Substitutions in a nanobody against a Lactobacillus AAA+ ATPase domain-containing protein

The surface covered by this nanobody, on an AAA+ ATPase domain-containing protein from Lactobacillus, has two main parts. One is a stretch of helix and loop rich in arginine and lysine. The other is a loop bearing two adjacent tryptophans, with helices on either side. All structures and outcomes here come from computation, and no affinity has been measured.

Target sequence: MKDVKVAAALSIKTYPDTCSIHKTCHLMGIDGKDPICPKCEQEKIEQEKVANVEKFKEKNIRGVLRRSSLVDDKDTFKCNFDSYNTQNGTIEAQIKQKARSIAGEYYLHPEKEFNSVLYGTPGTGKTHLSMAILKAVNENADPAQKCLFMNVESLFGKIKASFENPNSWWTVENVKDLFESVDLLVLDDLGTESAMRRQGDEASNFVQETLKEILDKQRRVIITTNLNSDQLNRVYNPKVVSRILRGSSGHVIDFSDVKDKRVLGF

Starting nanobody: EVQLVESGGGLVQPGGSLRLSCAASDYTYDIPIMGWYRQAPGKGREFVAAISSVGIANYADSVKGRFTISRDNSKNTVYLQMNSLRAEDTAVYYCAAELNASSGYSYWGQGTQVTVSS

A model of the two together, with the target as the first chain:
Amino acid sequence: MKDVKVAAALSIKTYPDTCSIHKTCHLMGIDGKDPICPKCEQEKIEQEKVANVEKFKEKNIRGVLRRSSLVDDKDTFKCNFDSYNTQNGTIEAQIKQKARSIAGEYYLHPEKEFNSVLYGTPGTGKTHLSMAILKAVNENADPAQKCLFMNVESLFGKIKASFENPNSWWTVENVKDLFESVDLLVLDDLGTESAMRRQGDEASNFVQETLKEILDKQRRVIITTNLNSDQLNRVYNPKVVSRILRGSSGHVIDFSDVKDKRVLGF
Amino acid sequence: EVQLVESGGGLVQPGGSLRLSCAASDYTYDIPIMGWYRQAPGKGREFVAAISSVGIANYADSVKGRFTISRDNSKNTVYLQMNSLRAEDTAVYYCAAELNASSGYSYWGQGTQVTVSS
């Protein structure tokens, strides 16, 4: 420290007493204040710096899930593993355990690039468990991971609206950059964006090119869909399907035999 | 309910700089997109810039290279750094927030006046 900063004109006194922790460090005092250990104060300041960095990371990394996700129902954010009710020995319990295993693989191995596919009957908990996986990664990853949930119909609604409003943030380029910037992405309810076509089940060229570009930029994607494998191949061309299924061996969950929970929620 | 409060407007010479701030008061809402619009006398509201919570921004062509939008999520605040200001930048500047895939911006500030004159 330069002599000017500790000049006696600031009424700083050094006491013969030493710090119980830093035994060679004499206590110092200023007018009207208790004596302090300079080394203890340096350590306290450094600890506060580390805590502030962690608070910033929590707000700006883990907070991405809540701030940047597109859901069509806000109650989706309430979904977690504990709220997916199962009975022992059921297929639902097996599905829940498989989803927990996938979550662990994502947060324990942040460098591992693979997609996961949750498919089958509507109303069986695919969206619920996809958010549960995402939350588990969001809560348990160290270092923290940015997690993002995107309802596909809502997403393409925003993108298509941007064609008539060139100042909309929801351009294809911005969406690609957003998806590249996160660590784990859910594409929820894939296939609904093409369900409005009367003839042919094929997704438009625009939707297919956009999905291809997104899936080239983000290699850790959880996809939920009501479409089985045959239907996926009819809706999307082979290049898009290949990208959806990239690394998905061992990461596919079939909900086809699960009963519709909305009907059975007595 | 989100309230947006702009600040930082004022009078500045051509070629000068100004920094606008907009704080969102209610942190219970998640705000994926925040942005700035402006309205000159006798004209419609014009897009200036927008930014996502992860820092991805877009700009109107008329301000690219001169204006920079940034965002501090810990304070729920968006900023607009305006450099190389021109007379045609004179306007009331409005902060805007888009919530949860709503159709367009859901909340608007009261506006702050920016005047560029010699």

Numbering is sequential along each chain, without an antibody numbering scheme. At the start, the binder's CDR1 lies by target Arg66 and Arg67, CDR2 surrounds target Trp169, and CDR3 reaches target Leu70, Lys158 and Trp170. Each mutant is made from, and compared with, the parent sequence, meaning the best design so far. Substitutions always refer to the binder.

The first mutant combines N58L in CDR2 with E98M in CDR3. Asn58 hydrogen-bonds to the backbone of target Ser168 and rests on Trp169, while Glu98 forms a salt bridge with target Lys158 and a hydrogen bond with Trp170. Predicted affinity is far lower, and the parent sequence stays. The mutant cannot be placed reliably on the target. Neither hydrophobic side chain can replace those polar bonds, a likely cause, though the blame cannot be divided.

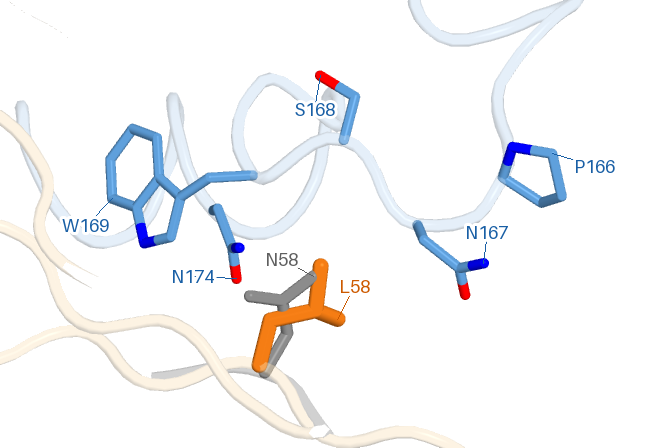
N58L, laid onto the earlier design's pose near target Ser168 and Trp169, with the old side chain gray, the new one orange and target residues blue. These views use one predicted model apiece and draw its polar contacts as dashes; the discussion ignores those that don't recur across predictions.

P32N replaces a CDR1 proline that only grazes target Arg67 and Ser68. The mutant ranks better and becomes the parent sequence. Asn32 sits against both residues, and binder Asn100 gains contact with target Phe77 and a hydrogen bond to the Arg66 backbone. A polar side chain probably suits this stretch's exposed backbone, and removing proline may let the loop settle.

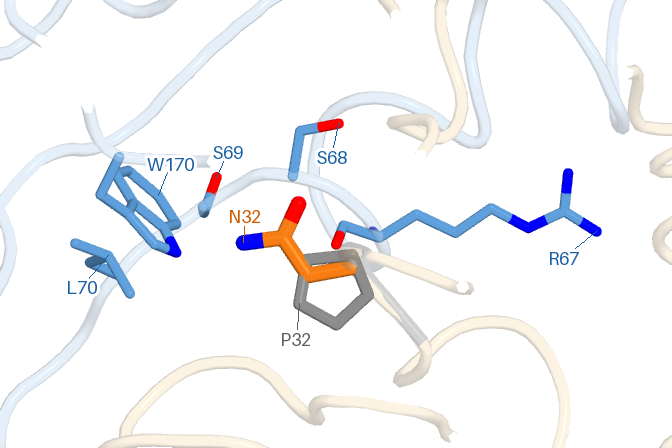
P32N beside target Arg67, Ser68 and Ser69.

N32I changes that asparagine, which lies against target Arg67 and Ser68, and comes with A101V in CDR3, where alanine now touches target Lys74. The predicted effect is negative, so neither is kept. Ile32 trades Arg67 for Trp170, and Val101 only skims target Leu70, Val71 and Lys74. Losing the amide at 32 could be responsible, but this pair alone cannot show it.

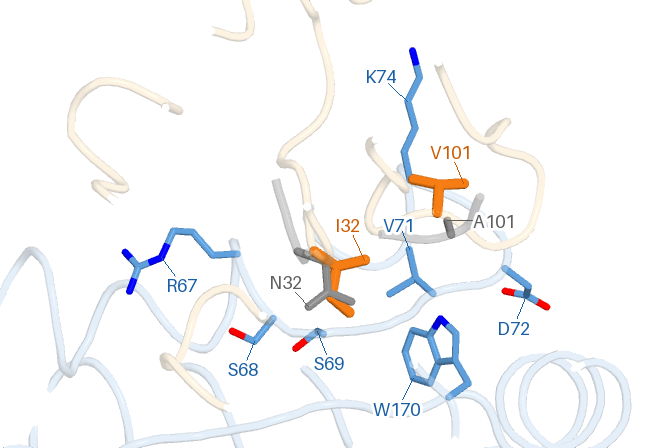
N32I and A101V near target Ser68, Lys74 and Trp170.

Y29D and N32Q both fall in CDR1. Tyr29 leans on target Arg66 and shares a backbone hydrogen bond with Arg67, and Asn32 meets Arg67 and Ser68. The rank is essentially unchanged, and the parent sequence stands. Asp29 preserves the tyrosine's contacts. Gln32 hydrogen-bonds to the backbone of target Ser68 and Ser69, suggesting that a longer amide also fits, although binder Asn100 leaves Phe77.

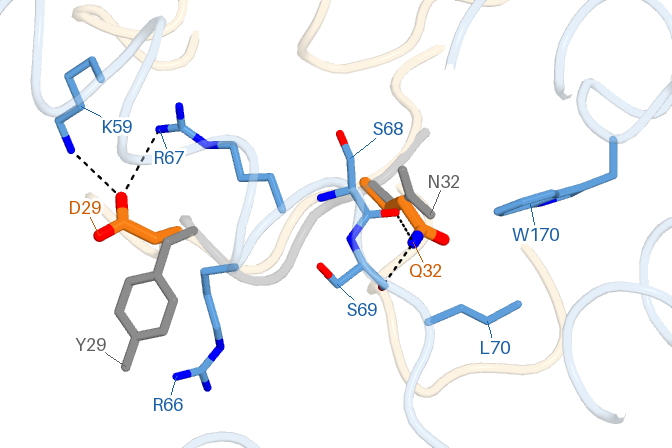
Y29D and N32Q with target Arg66, Arg67, Ser68 and Ser69.

Another mutant pairs I31P with N100K. Ile31 in CDR1 hardly reaches target Arg67, whereas Asn100 in CDR3 hydrogen-bonds to target Lys74 and the Arg66 backbone and contacts Phe77. It is inferior by the score and is set aside. Pro31 stays marginal, and Lys100 holds Arg66 but loses Lys74 and Phe77. A positive charge among basic residues may be unfavorable, as may a stiffer CDR1.

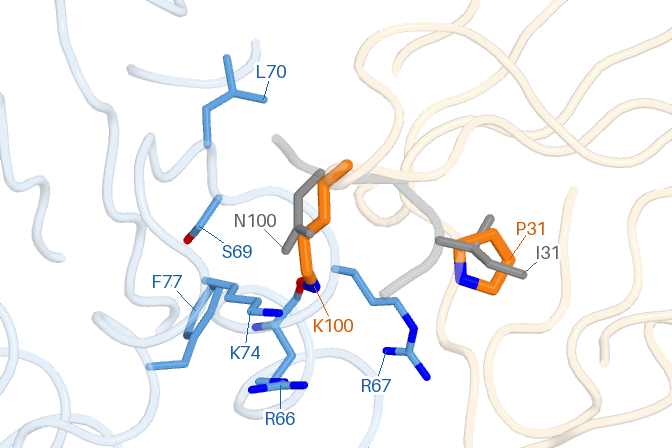
I31P and N100K near target Arg66, Arg67, Lys74 and Phe77.

S52P alters a CDR2 serine lying against target Trp169. The mutant ranks far worse and is dropped. No dependable binding arrangement emerges. Proline restricts the backbone and lacks an amide hydrogen, so it plausibly distorts the loop that holds the tryptophan.

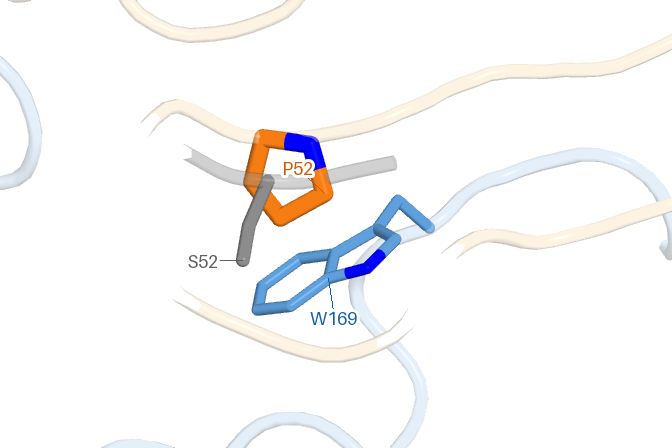
S52P next to target Trp169.

S52A changes the same serine beside target Trp169. The predicted effect is neutral, and serine stays. Ala52 keeps the contact while hydrogen bonds shift elsewhere, with gains at target Arg67 and Ser68 and losses that include the bond from binder Glu98 to Trp170. The serine hydroxyl appears dispensable.

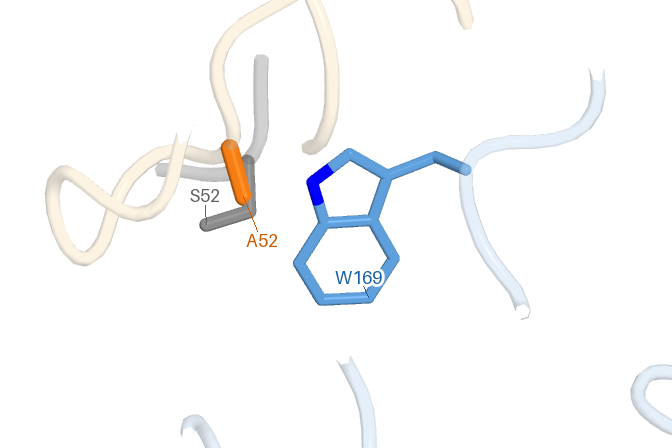
S52A next to target Trp169.

A101V now appears alone, replacing the alanine against target Lys74. Predicted affinity is higher, and this becomes the parent sequence. Val101 still touches Lys74, while neighboring binder residues gain hydrogen bonds: Asn100 to the backbone of target Val71, Ser102 to Ser154, and Asn32 to the Ser69 backbone. Branched valine may steady CDR3 in a useful shape. This also points to N32I as the liability in the earlier pair.

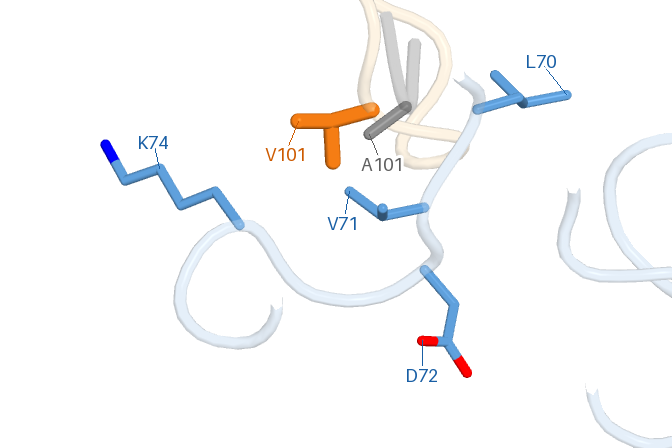
A101V beside target Leu70, Val71 and Lys74.

N58K is combined with S102A. Asn58 hydrogen-bonds to target Asn174 and the Ser168 backbone and touches Trp169. Ser102, in CDR3, hydrogen-bonds to target Ser154 and, backbone to backbone, to Val71. The mutant is superior by the score, and both substitutions are carried forward. Lys58 gives up Asn174 but reaches the backbone of both Pro166 and Ser168. Ala102 keeps the Val71 bond and nestles against Leu70 and Ser154. A long donor may suit the loop's carbonyls, and a methyl group the leucine, but their contributions are not separated.

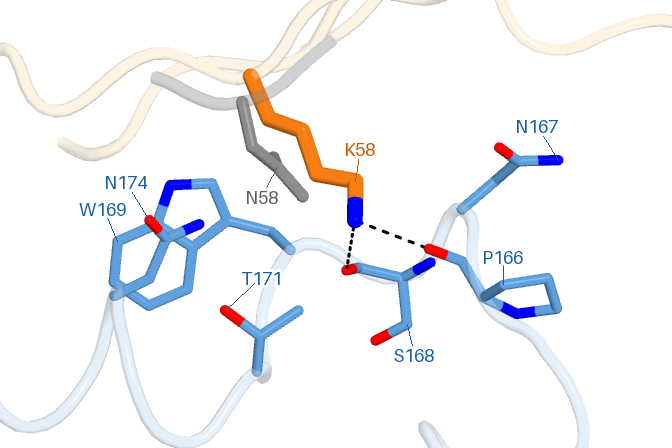
N58K along target Pro166, Asn167, Ser168 and Trp169.

Y29L and D30N replace the CDR1 tyrosine resting on target Arg66 and Arg67 and the aspartate salt-bridged to Arg66. Predicted affinity is about level, so the parent sequence remains. Leu29 finds no lasting partner, and Asn30 touches Arg66 without a charge pair. The lost interactions apparently contribute little here.

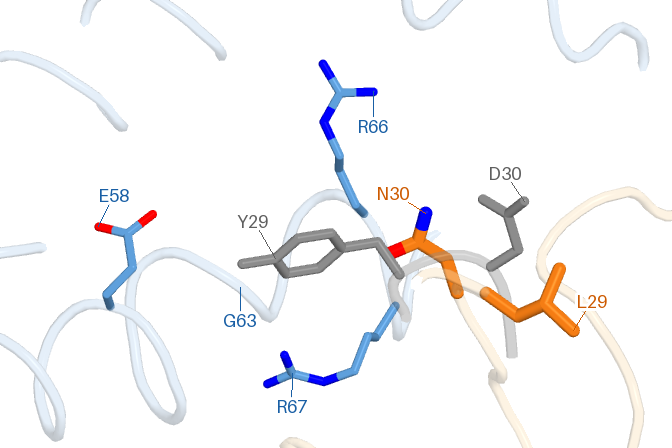
Y29L and D30N near target Arg66 and Arg67.

Y29D returns, now with S52N. Tyr29 lies on target Arg66 and Arg67, and Ser52 on Trp169. The predicted effect is positive, and both enter the parent sequence. Asp29 touches Arg66 and forms a salt bridge with Arg67, binder Asp30 gains one with Lys74, and Asn52 stays on Trp169. Binder Asn32 and Val54 lose contact with Trp170 and Leu178, respectively. Added negative charge facing a basic patch is a plausible explanation, though neither substitution is tested alone.

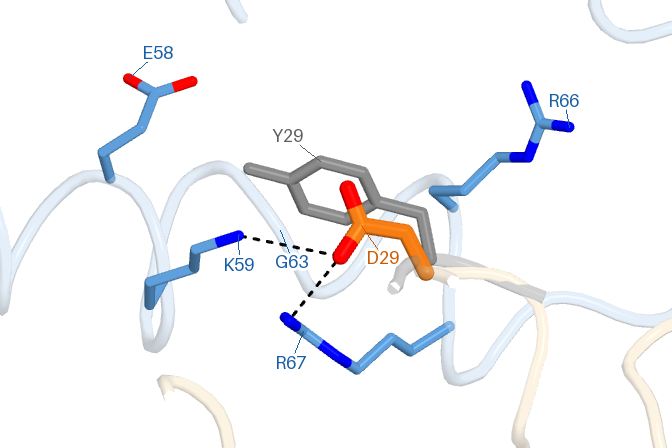
Y29D beside target Arg66 and Arg67.

D30S removes the CDR1 carboxylate that bridges target Arg66 and Lys74. The score shows no real difference, and aspartate is retained. Ser30 makes no consistent contact, and binder Asp29 slips off Arg66. Exposed salt bridges often yield little because water competes for the charges, which may apply here.

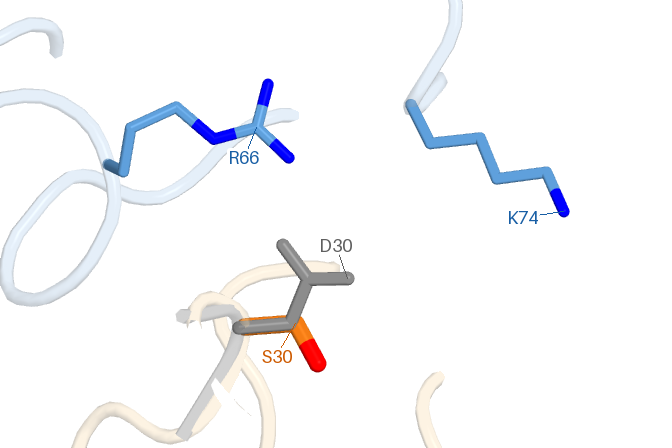
D30S near target Arg66 and Lys74.

D30E lengthens the same aspartate, paired with target Arg66 and Lys74. The mutant ranks about equally and is not adopted. Glu30 maintains both salt bridges. Since serine does as well, this position seems tolerant in both length and charge.

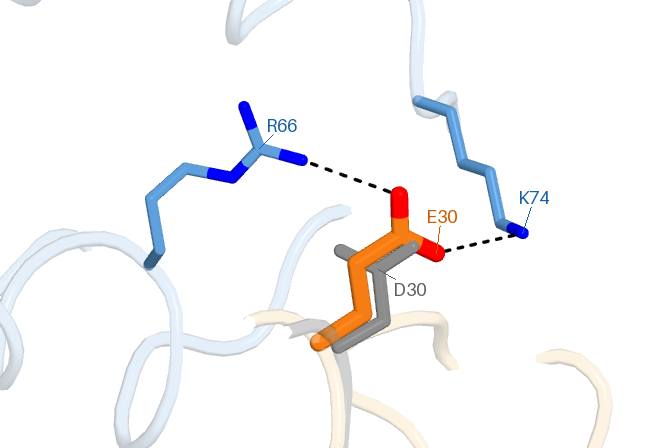
D30E with target Arg66 and Lys74.

N52F puts an aromatic ring in place of the CDR2 asparagine against target Trp169. Predicted affinity is lower, and Asn52 stays. Phe52 touches target Ser68, Trp169, Trp170 and Leu178, but binder Asn32 loses its hold on Arg67, and Asp29 its contact with Arg66. The bulky ring probably displaces CDR1, so broader contact at one position can cost more elsewhere.

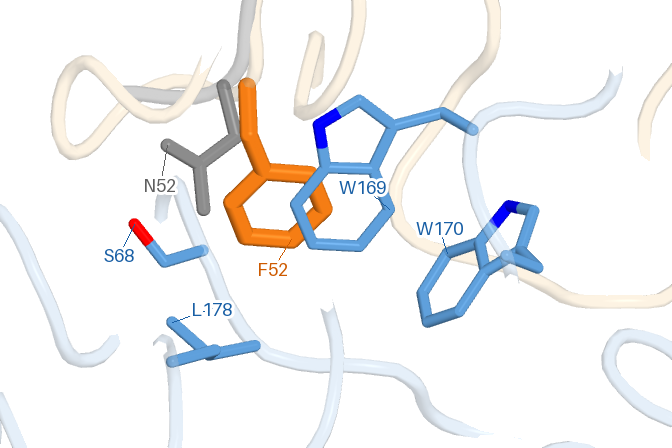
N52F among target Ser68, Trp169, Trp170 and Leu178.

N32S and S53N exchange side chains between CDR1 and CDR2. Asn32 by now hydrogen-bonds to the backbone of target Arg67, Ser68 and Ser69, while Ser53 hydrogen-bonds to Ser68 and touches Arg67. The predicted effect is strongly negative, and the pair is discarded. Ser32 merely brushes Arg67, and Asn53 touches it without bonding to Ser68. Losing this hydrogen-bond network probably explains the drop, though either substitution could dominate.

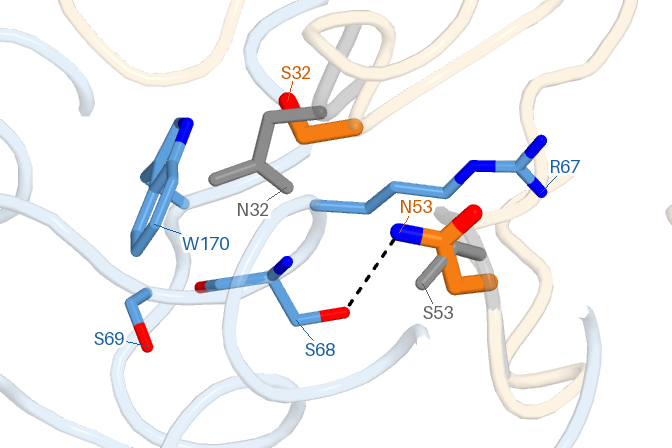
N32S and S53N beside target Arg67, Ser68 and Ser69.

I31V accompanies N52S. Ile31 has only glancing contact with target Arg67, and Asn52 rests on Trp169. The mutant is comparable by the score, leaving the parent sequence in place. Both new residues make the same contacts as the old. That serine can return hints that Y29D supplied the earlier shared gain, although I31V clouds the comparison.

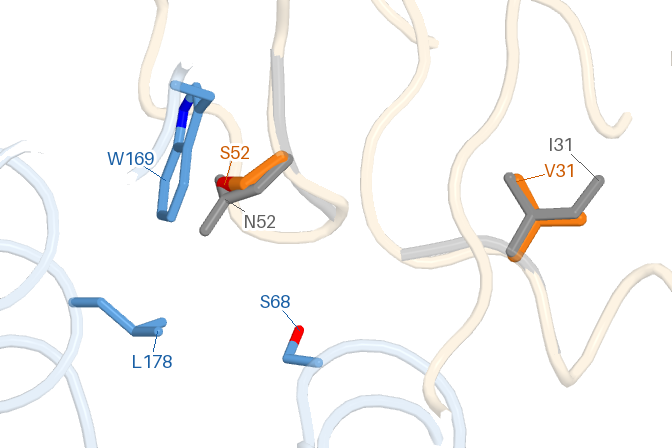
I31V and N52S, with target Ser68, Trp169 and Leu178.

The best design overall carries Y29D, P32N, S52N, N58K, A101V and S102A. It ranks far better than the start, and its interface is predicted with confidence.

Final nanobody: EVQLVESGGGLVQPGGSLRLSCAASDYTDDINIMGWYRQAPGKGREFVAAINSVGIAKYADSVKGRFTISRDNSKNTVYLQMNSLRAEDTAVYYCAAELNVASGYSYWGQGTQVTVSS

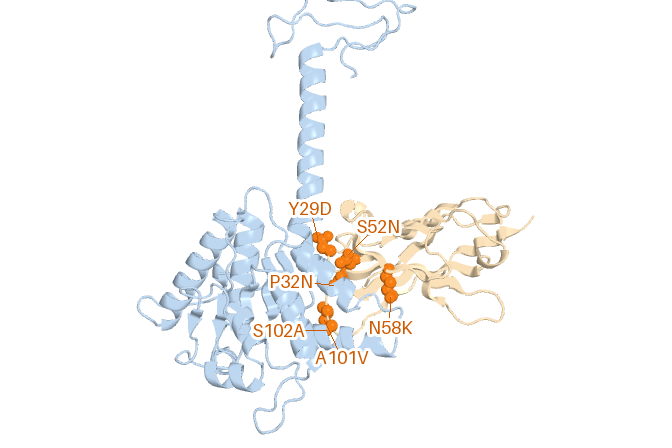
The whole final complex, with the target pale blue, the binder pale orange and side chains that differ from the start as orange spheres.

Against this target, the predictions favor polar partners for the Arg66 to Ser69 stretch: an amide at binder position 32, serine at 53, asparagine at 100 and probably an acid at 29. Valine at 101 and alanine at 102 suit the CDR3 segment that runs along target Leu70, Val71 and Lys74. Around target Trp169, binder Ile33, Ala50 and Ile56 provide hydrophobic contact, though they were never varied. There the predictions favor a small residue at 52 and a hydrogen-bond donor such as lysine at 58, with Glu98 nearby paired to target Lys158. Position 30 is permissive.

The predictions disfavor proline or a bulky ring at 52 and, by inference, isoleucine at 32. They also disfavor three pairs whose members were not separated: hydrophobic residues at 58 and 98, proline at 31 with lysine at 100, and serine at 32 with asparagine at 53.